Q: What is the target, and where does the binder sit?

A: It is a sigma factor, or possibly one domain of it, from Neglectibacter timonensis. The binder, a nanobody, sits against a helical face and a nearby loop. All structures and binding effects here are computed, with no experimental measurements behind them.

Q: Here is the target sequence: MVEKPKTAVLIQAARKGDRQAFTTLIGFYRQTLYATAMAITHNENNAMDAIQDTVLSMWEKLGSLKKPAYFKSWMTRILINRKLQVQVGHPAVENWGFR

And the starting nanobody: QVQLQESGGGLVQAGGSLRLSCAASGNTLIIYRLGWYRQAPGKEREFVAGIRGSRTVYADSVKGRFTISRDNAKNTVYLQMNSLKPEDTAVYYCAAQSLITREDYWGQGTQVTVSS

A model of the two together, with the target as the first chain:
Amino acid sequence: MVEKPKTAVLIQAARKGDRQAFTTLIGFYRQTLYATAMAITHNENNAMDAIQDTVLSMWEKLGSLKKPAYFKSWMTRILINRKLQVQVGHPAVENWGFR
Amino acid sequence: QVQLQESGGGLVQAGGSLRLSCAASGNTLIIYRLGWYRQAPGKEREFVAGIRGSRTVYADSVKGRFTISRDNAKNTVYLQMNSLKPEDTAVYYCAAQSLITREDYWGQGTQVTVSS
Repeated sequence: MVEKPKTAVLIQAARKGDRQAFTTLIGFYRQTLYATAMAITHNENNAMDAIQDTVLSMWEKLGSLKKPAYFKSWMTRILINRKLQVQVGHPAVENWGFR
Repeated sequence: QVQLQESGGGLVQAGGSLRLSCAASGNTLIIYRLGWYRQAPGKEREFVAGIRGSRTVYADSVKGRFTISRDNAKNTVYLQMNSLKPEDTAVYYCAAQSLITREDYWGQGTQVTVSS
């Protein structure tokens, strides 16, 4: 699916490290992320957890996106594959590091 | 990016219960984890409880008495405080962490006072 010109600009900026462009971009895909996550998890709390994990993974993996036009399918694949990934657990004693 | 508003604090007798709420607004999908901290007069702010997805962590001093939970549809985190003791008296702060923006977000705090 071809991305709209506005999202393509945001995707390019995010790939260069623009965190604000990335968070804006996530806002445009909120409904798609929610619908997909609910279809997978069938549970609202689990869906939101899946979305938040996916958003972090997308930020970390932006270098793997070949073209802006692939953004939606790339995002959807990351969300779907979350069920197959080992979720990173916290240590038995967790240091959360809020500053 | 993210704003947090605590509510539910107040005065309660020892052995009583309170439920604190923390409503998150703004760009909430970037939140990685949420937690509760507290600060008693003359003491340093200390961790109380945290939540990341279905995983919860508690300070030893509150285990078995406090329960952290989350309503993601309302972007709200709760702290159910049971069997309250005078030493639980403090200002309770909600905090959120984003690994994307590298910012920690704090609420303004809500006072909890437990009388003998």

Numbering runs sequentially along each chain, without an antibody scheme. Each step changes the baseline, the best nanobody so far. What does I31R in CDR1 do?

A: It scores far below the start, with no reliable pose. Binder Ile31 only grazes target Gln52, and a long, charged arginine may not fit there.

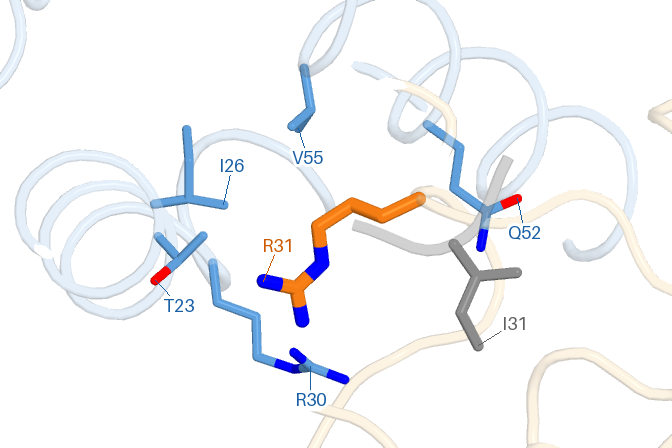
I31R overlaid on the earlier pose near target Ile26, Arg30 and Gln52, with the old side chain gray, the new orange and target residues blue. Dashes in these pictures mark polar contacts in a single prediction; only those that persist from model to model count as bonds in the text.

Q: What about I31V?

A: It is predicted to bind better and becomes the baseline. The smaller Val31 rests against target Ile26, and binder Ile30 gains contact with target Arg30, Met48 and Ile51, while binder Thr28 and Leu29 lose contacts. Trimming the side chain may let CDR1 settle differently on this largely hydrophobic patch.

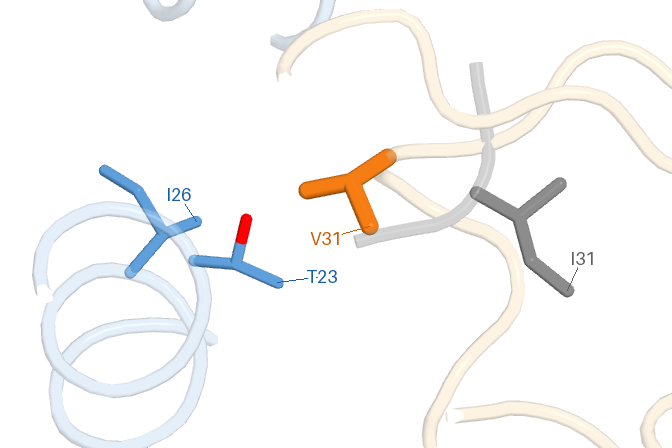
I31V near target Thr23 and Ile26, with the old binder overlaid on the new pose.

Q: And I30S in CDR1 with R52K and S54G in CDR2?

A: The combination underperforms badly in silico. Ser30 hardly reaches the patch that isoleucine covered, Lys52 lacks arginine's salt bridges to target Asp53 and Glu94, and Gly54 keeps only the backbone hydrogen bond to target Asp49. Any of these losses could contribute.

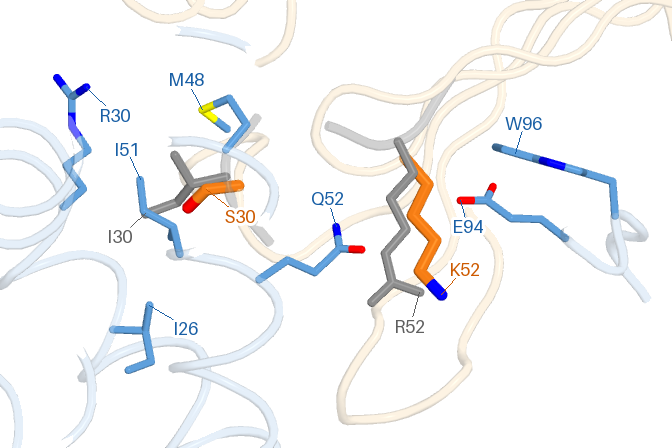
R52K and I30S with target Met48, Ile51, Gln52, Glu94 and Trp96.

Q: How does R52K fare with L99F and I100F in CDR3?

A: This set is expected to reduce affinity. Lys52 pairs with target Glu94 but not Asp53. Phe99 meets target Gln52 as leucine did, while Phe100 reaches target Leu56 and Trp59 but loses Thr23 and the backbone hydrogen bond to Arg19. The added aromatic surface may not repay the lost polar bonds.

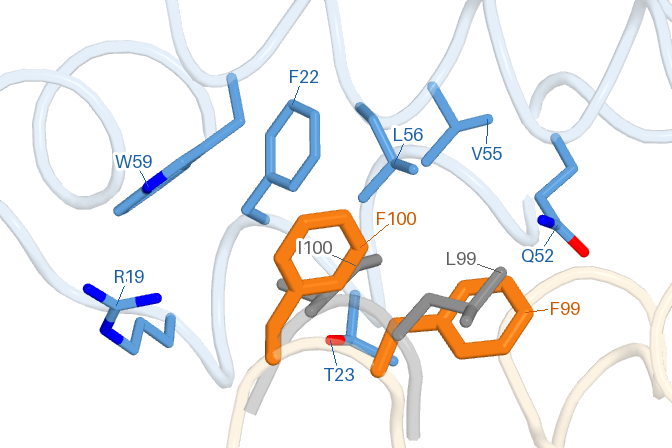
I100F and L99F with target Arg19, Phe22, Gln52, Leu56 and Trp59.

Q: What of G53A and V57L in CDR2 with D104F in CDR3?

A: They score below the baseline. Ala53 now leans on target Asp49, Leu57 trades target Trp96 for Glu94 and Phe98, and Phe104 gives up a salt bridge to target Arg99 without finding a steady partner. The cost cannot be assigned to one change.

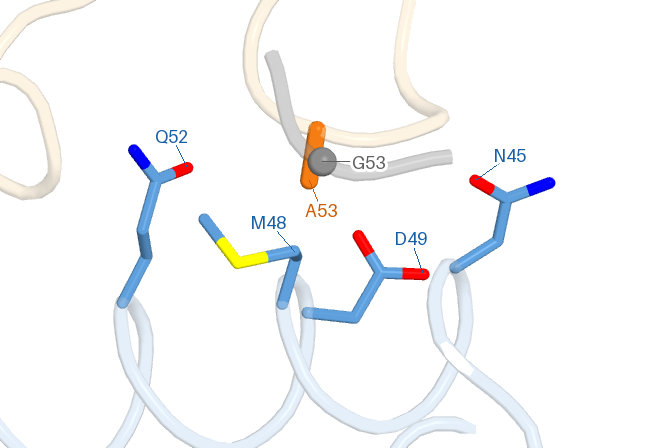
G53A with target Asn45, Met48, Asp49 and Gln52.

Q: What does D104Y do?

A: It outperforms the baseline in silico and is carried forward. Tyr104 also gives up the salt bridge to target Arg99, and only brushes Trp96 and Phe98, so its own contacts explain little. The benefit may be indirect: binder Arg55 gains a salt bridge to target Asp53, and framework Asn72 a hydrogen bond to target Asn45.

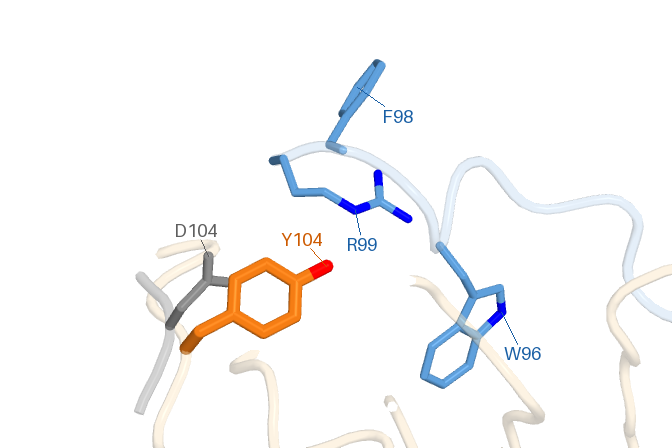
D104Y with target Trp96, Phe98 and Arg99.

Q: And R55T in CDR2?

A: The variant is predicted to bind worse. Short, neutral threonine loses the salt bridge to target Asp53 and makes no lasting contact, and binder Arg33 loses its pairing with target Glu94. This acidic surface seems to suit a long, positive side chain.

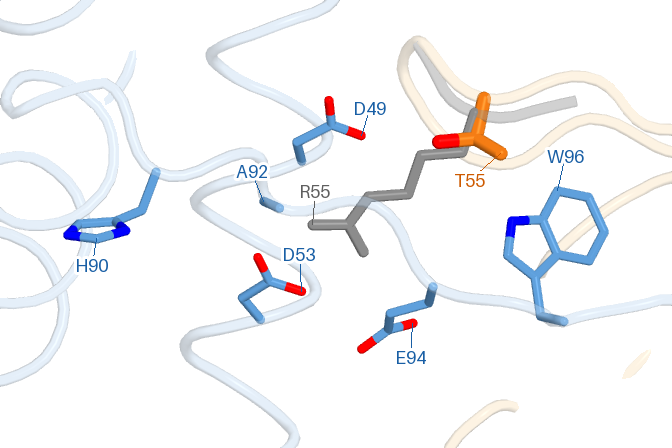
R55T with target Asp49, Asp53 and Glu94.

Q: What happens with R52K alone?

A: It underperforms in silico. Binder Arg52 lies against target Gln52 and pairs with Asp53, whereas lysine merely skims Asp49 and Gln52. Binder Arg55 loses its salt bridge too. Charge alone appears insufficient, perhaps because arginine's broad guanidinium group offers more reach and more hydrogen bond donors.

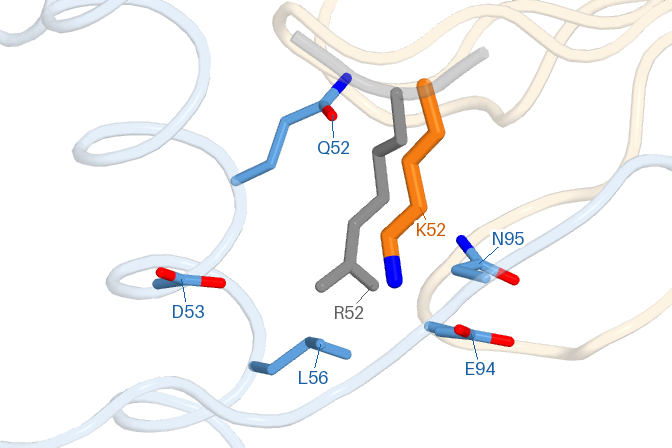
R52K with target Gln52, Asp53 and Glu94.

Q: How about S54D?

A: Affinity is expected to fall. Binder Ser54 hydrogen bonds to target Asp49 through both backbone and side chain. Aspartate loses these bonds and rests on target Asn45 instead, plausibly because the negative charges repel. Binder Arg55 picks up a salt bridge to Asp49, but that does not rescue the design.

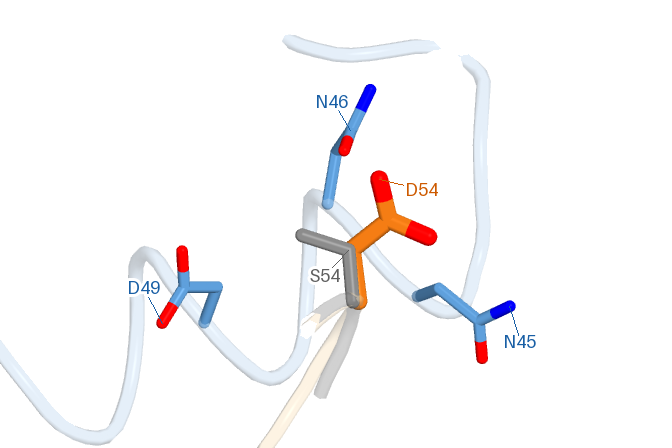
S54D with target Asn45, Asn46 and Asp49.

Q: And N27G in CDR1 with R52K and L99F?

A: Together they score far below the baseline. Position 27 has no steady contact either way. Phe99 adds target Val55 and Leu56, but Lys52 again misses target Asp53, and binder Ile30 and Tyr32 lose their backbone hydrogen bonds to target Gln52. R52K is unfavorable alone, though it need not explain the whole drop.

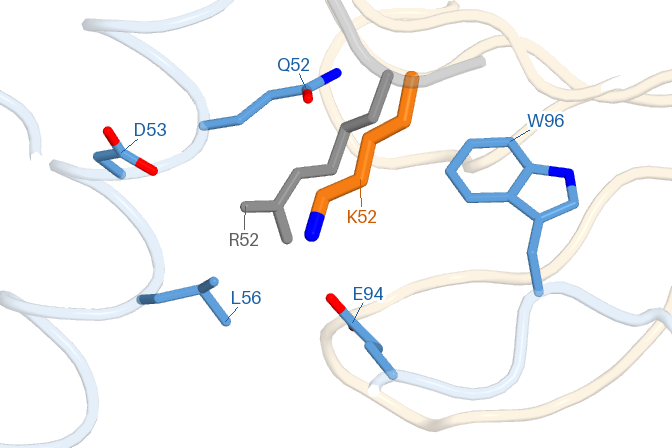
R52K with target Gln52, Asp53 and Trp96.

Q: What comes of I30Q, R55F and I100E?

A: The design is predicted to bind much worse and has no dependable pose. Binder Ile30 and Ile100 both cover hydrophobic surface, the latter at target Phe22 and Val55, so polar replacements are probably costly. Phenylalanine also cannot reproduce Arg55's salt bridge to target Asp53.

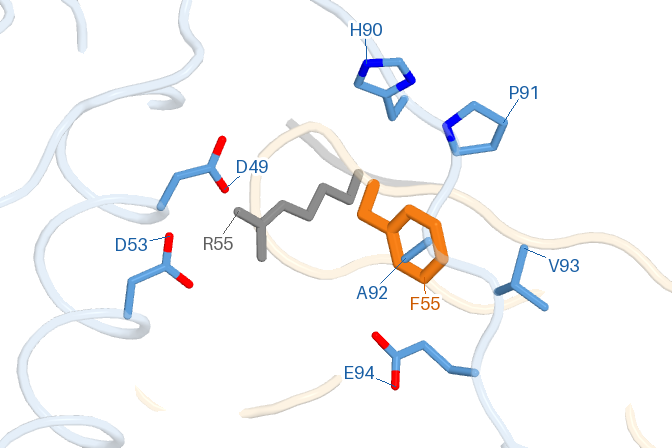
R55F overlaid on the earlier pose near target Asp49, Asp53 and His90.

Q: What about I30W with G50Y and G53Y in CDR2?

A: This set is expected to enhance affinity and becomes the baseline. Trp30 keeps isoleucine's contacts with target Ile26, Arg30, Met48 and Ile51 and extends to Leu33. Where glycine hardly made contact, Tyr53 lies across target Asn45, Met48 and Gln52, and its backbone bonds to Asp49. Tyr50 just grazes target Val93. The rings at 30 and 53 plausibly fill open space, though neither is tested alone.

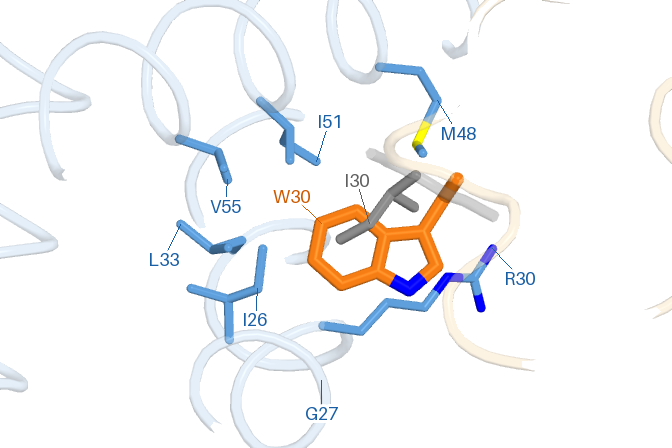
I30W with target Ile26, Arg30, Leu33, Met48 and Ile51.

Q: What does I100P do?

A: It scores below the baseline. Proline keeps the backbone hydrogen bond to target Arg19 and still touches Phe22, Thr23 and Val55, but no longer packs against Arg19 or Ile26. Its compact ring probably covers this surface less well than isoleucine, and may constrain CDR3.

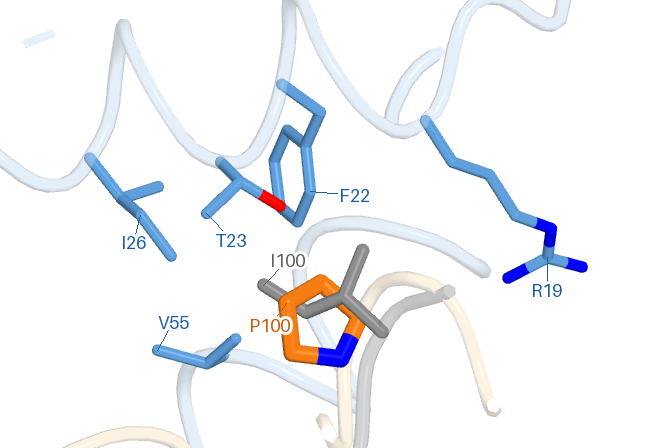
I100P with target Arg19, Phe22, Thr23, Ile26 and Val55.

Q: And Y50M, S54T and L99Y?

A: They underperform by a wide margin in silico. Met50 reaches target Phe98, Thr54 keeps serine's bonds to target Asp49 while also touching Asn45 and Asn46, and Tyr99 exchanges target Leu56 for Val55 and Trp96. These contacts do not explain the drop, a reminder that touching more need not mean fitting better.

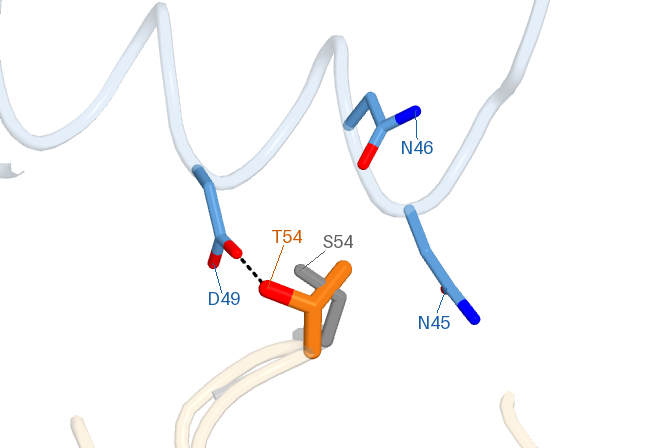
S54T with target Asn45, Asn46 and Asp49.

Q: How do Y32L and R33P in CDR1 fare with Y53S?

A: Predicted binding is far worse, with no trustworthy pose. In the baseline, binder Tyr32's backbone bonds to target Gln52, and binder Arg33 both lies against target Trp96 and bonds to its backbone. Proline could disrupt that arrangement, while serine removes the ring at 53. Their shares are unknown.

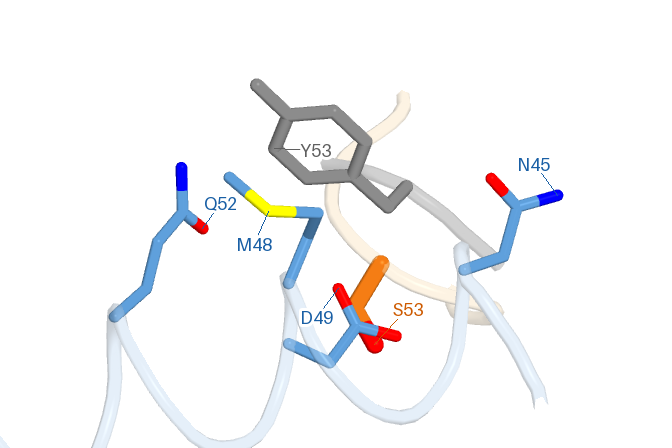
Y53S overlaid on the earlier pose near target Asn45, Met48, Asp49 and Gln52.

Q: What of T101D in CDR3?

A: It is expected to reduce affinity. Threonine and aspartate both rest against target Arg19, so the contacts offer no clear reason. No salt bridge appears despite the opposite charges, and the carboxylate may lose water without compensation.

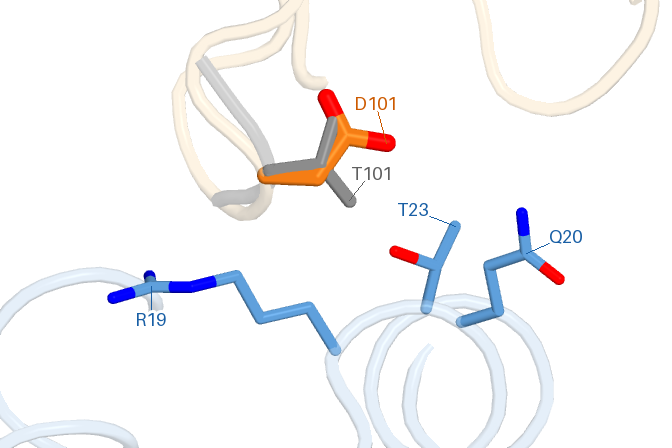
T101D with target Arg19, Gln20 and Thr23.

Q: And Y32Q with R102W and E103R in CDR3?

A: The trio scores far below the baseline, and its pose is unresolved. Binder Arg102 and Glu103 have no steady target contacts to lose, and Tyr32 bonds through its backbone. Altered loop shape is a possible cause, but the contacts do not settle it.

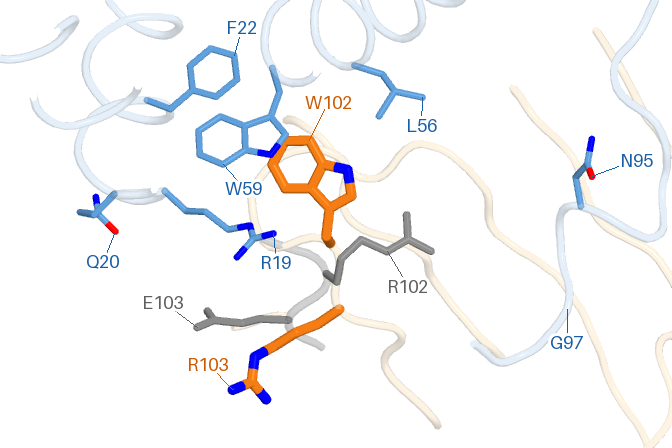
R102W and E103R overlaid on the earlier pose near target Arg19, Phe22 and Trp59.

Q: What does Y50I do?

A: It scores about level with the baseline, which keeps Tyr50. Tyrosine only skims target Val93, and isoleucine has no steady partner. The ring at 50 therefore seems dispensable, pointing toward Trp30 or Tyr53 for the earlier gain.

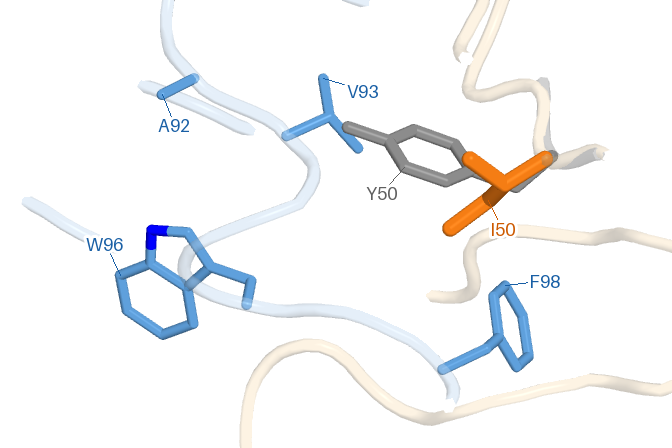
Y50I with target Val93, Trp96 and Phe98.

Q: What about V31G, R52E and R55T?

A: A large loss of affinity is expected, and no convincing pose emerges. Binder Arg52 now forms salt bridges with target Asp49 and Asp53 and a hydrogen bond with Gln52, so glutamate would probably turn attraction into repulsion. Threonine replaces the arginine lying against Asp49, and glycine may loosen CDR1.

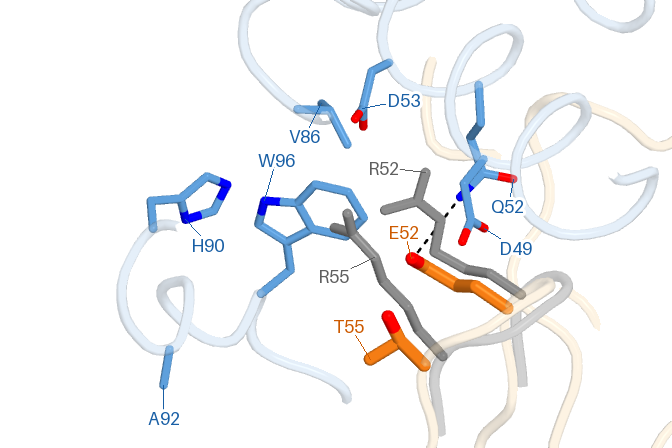
R52E and R55T overlaid on the earlier pose near target Asp49, Gln52 and Asp53.

Q: Which design comes out best overall?

A: The one carrying I30W, I31V, G50Y, G53Y and D104Y. It is predicted to bind far better than the start, with a confidently modelled interface.

Its sequence is: QVQLQESGGGLVQAGGSLRLSCAASGNTLWVYRLGWYRQAPGKEREFVAYIRYSRTVYADSVKGRFTISRDNAKNTVYLQMNSLKPEDTAVYYCAAQSLITREYYWGQGTQVTVSS

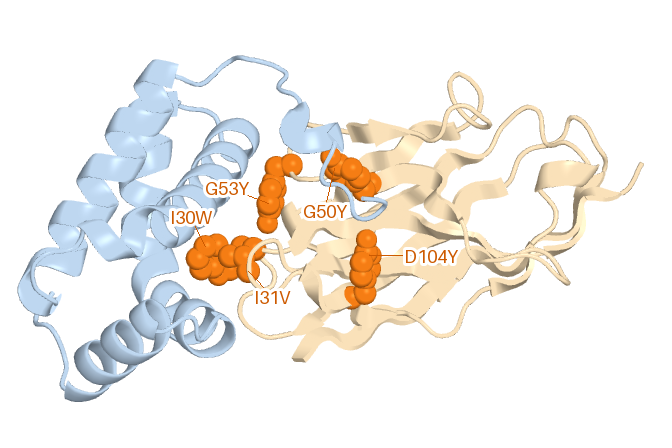
The whole final complex, target pale blue and binder pale orange, with side chains that differ from the start as orange spheres.

Q: What does this target want from a binder?

A: The predictions favor hydrophobic cover on the helices alongside polar bonds to the acidic patch. In CDR1, they favor a large hydrophobic residue at 30, over target Ile26, Leu33, Met48 and Ile51, with a small valine at 31. In CDR3, isoleucine at 100 suits target Phe22, Ile26 and Val55, with Leu99 against target Leu56.

In CDR2, they favor arginines at 52 and 55 facing target Asp49 and Asp53, tyrosine at 53 across target Met48, and serine at 54 bonding to Asp49. The backbones of binder Trp30 and Tyr32 hold target Gln52, while binder Arg33, Tyr37 and Phe47 meet the loop at target Trp96 and Phe98. Tyrosine is preferred to aspartate at 104, perhaps indirectly, and position 50 accepts tyrosine or isoleucine.

The predictions disfavor arginine at 31, lysine at 52, threonine at 55, proline at 100 and aspartate at 54 or 101. Polar residues at 30 and 100 also look unfavorable, though that evidence comes only from combined changes.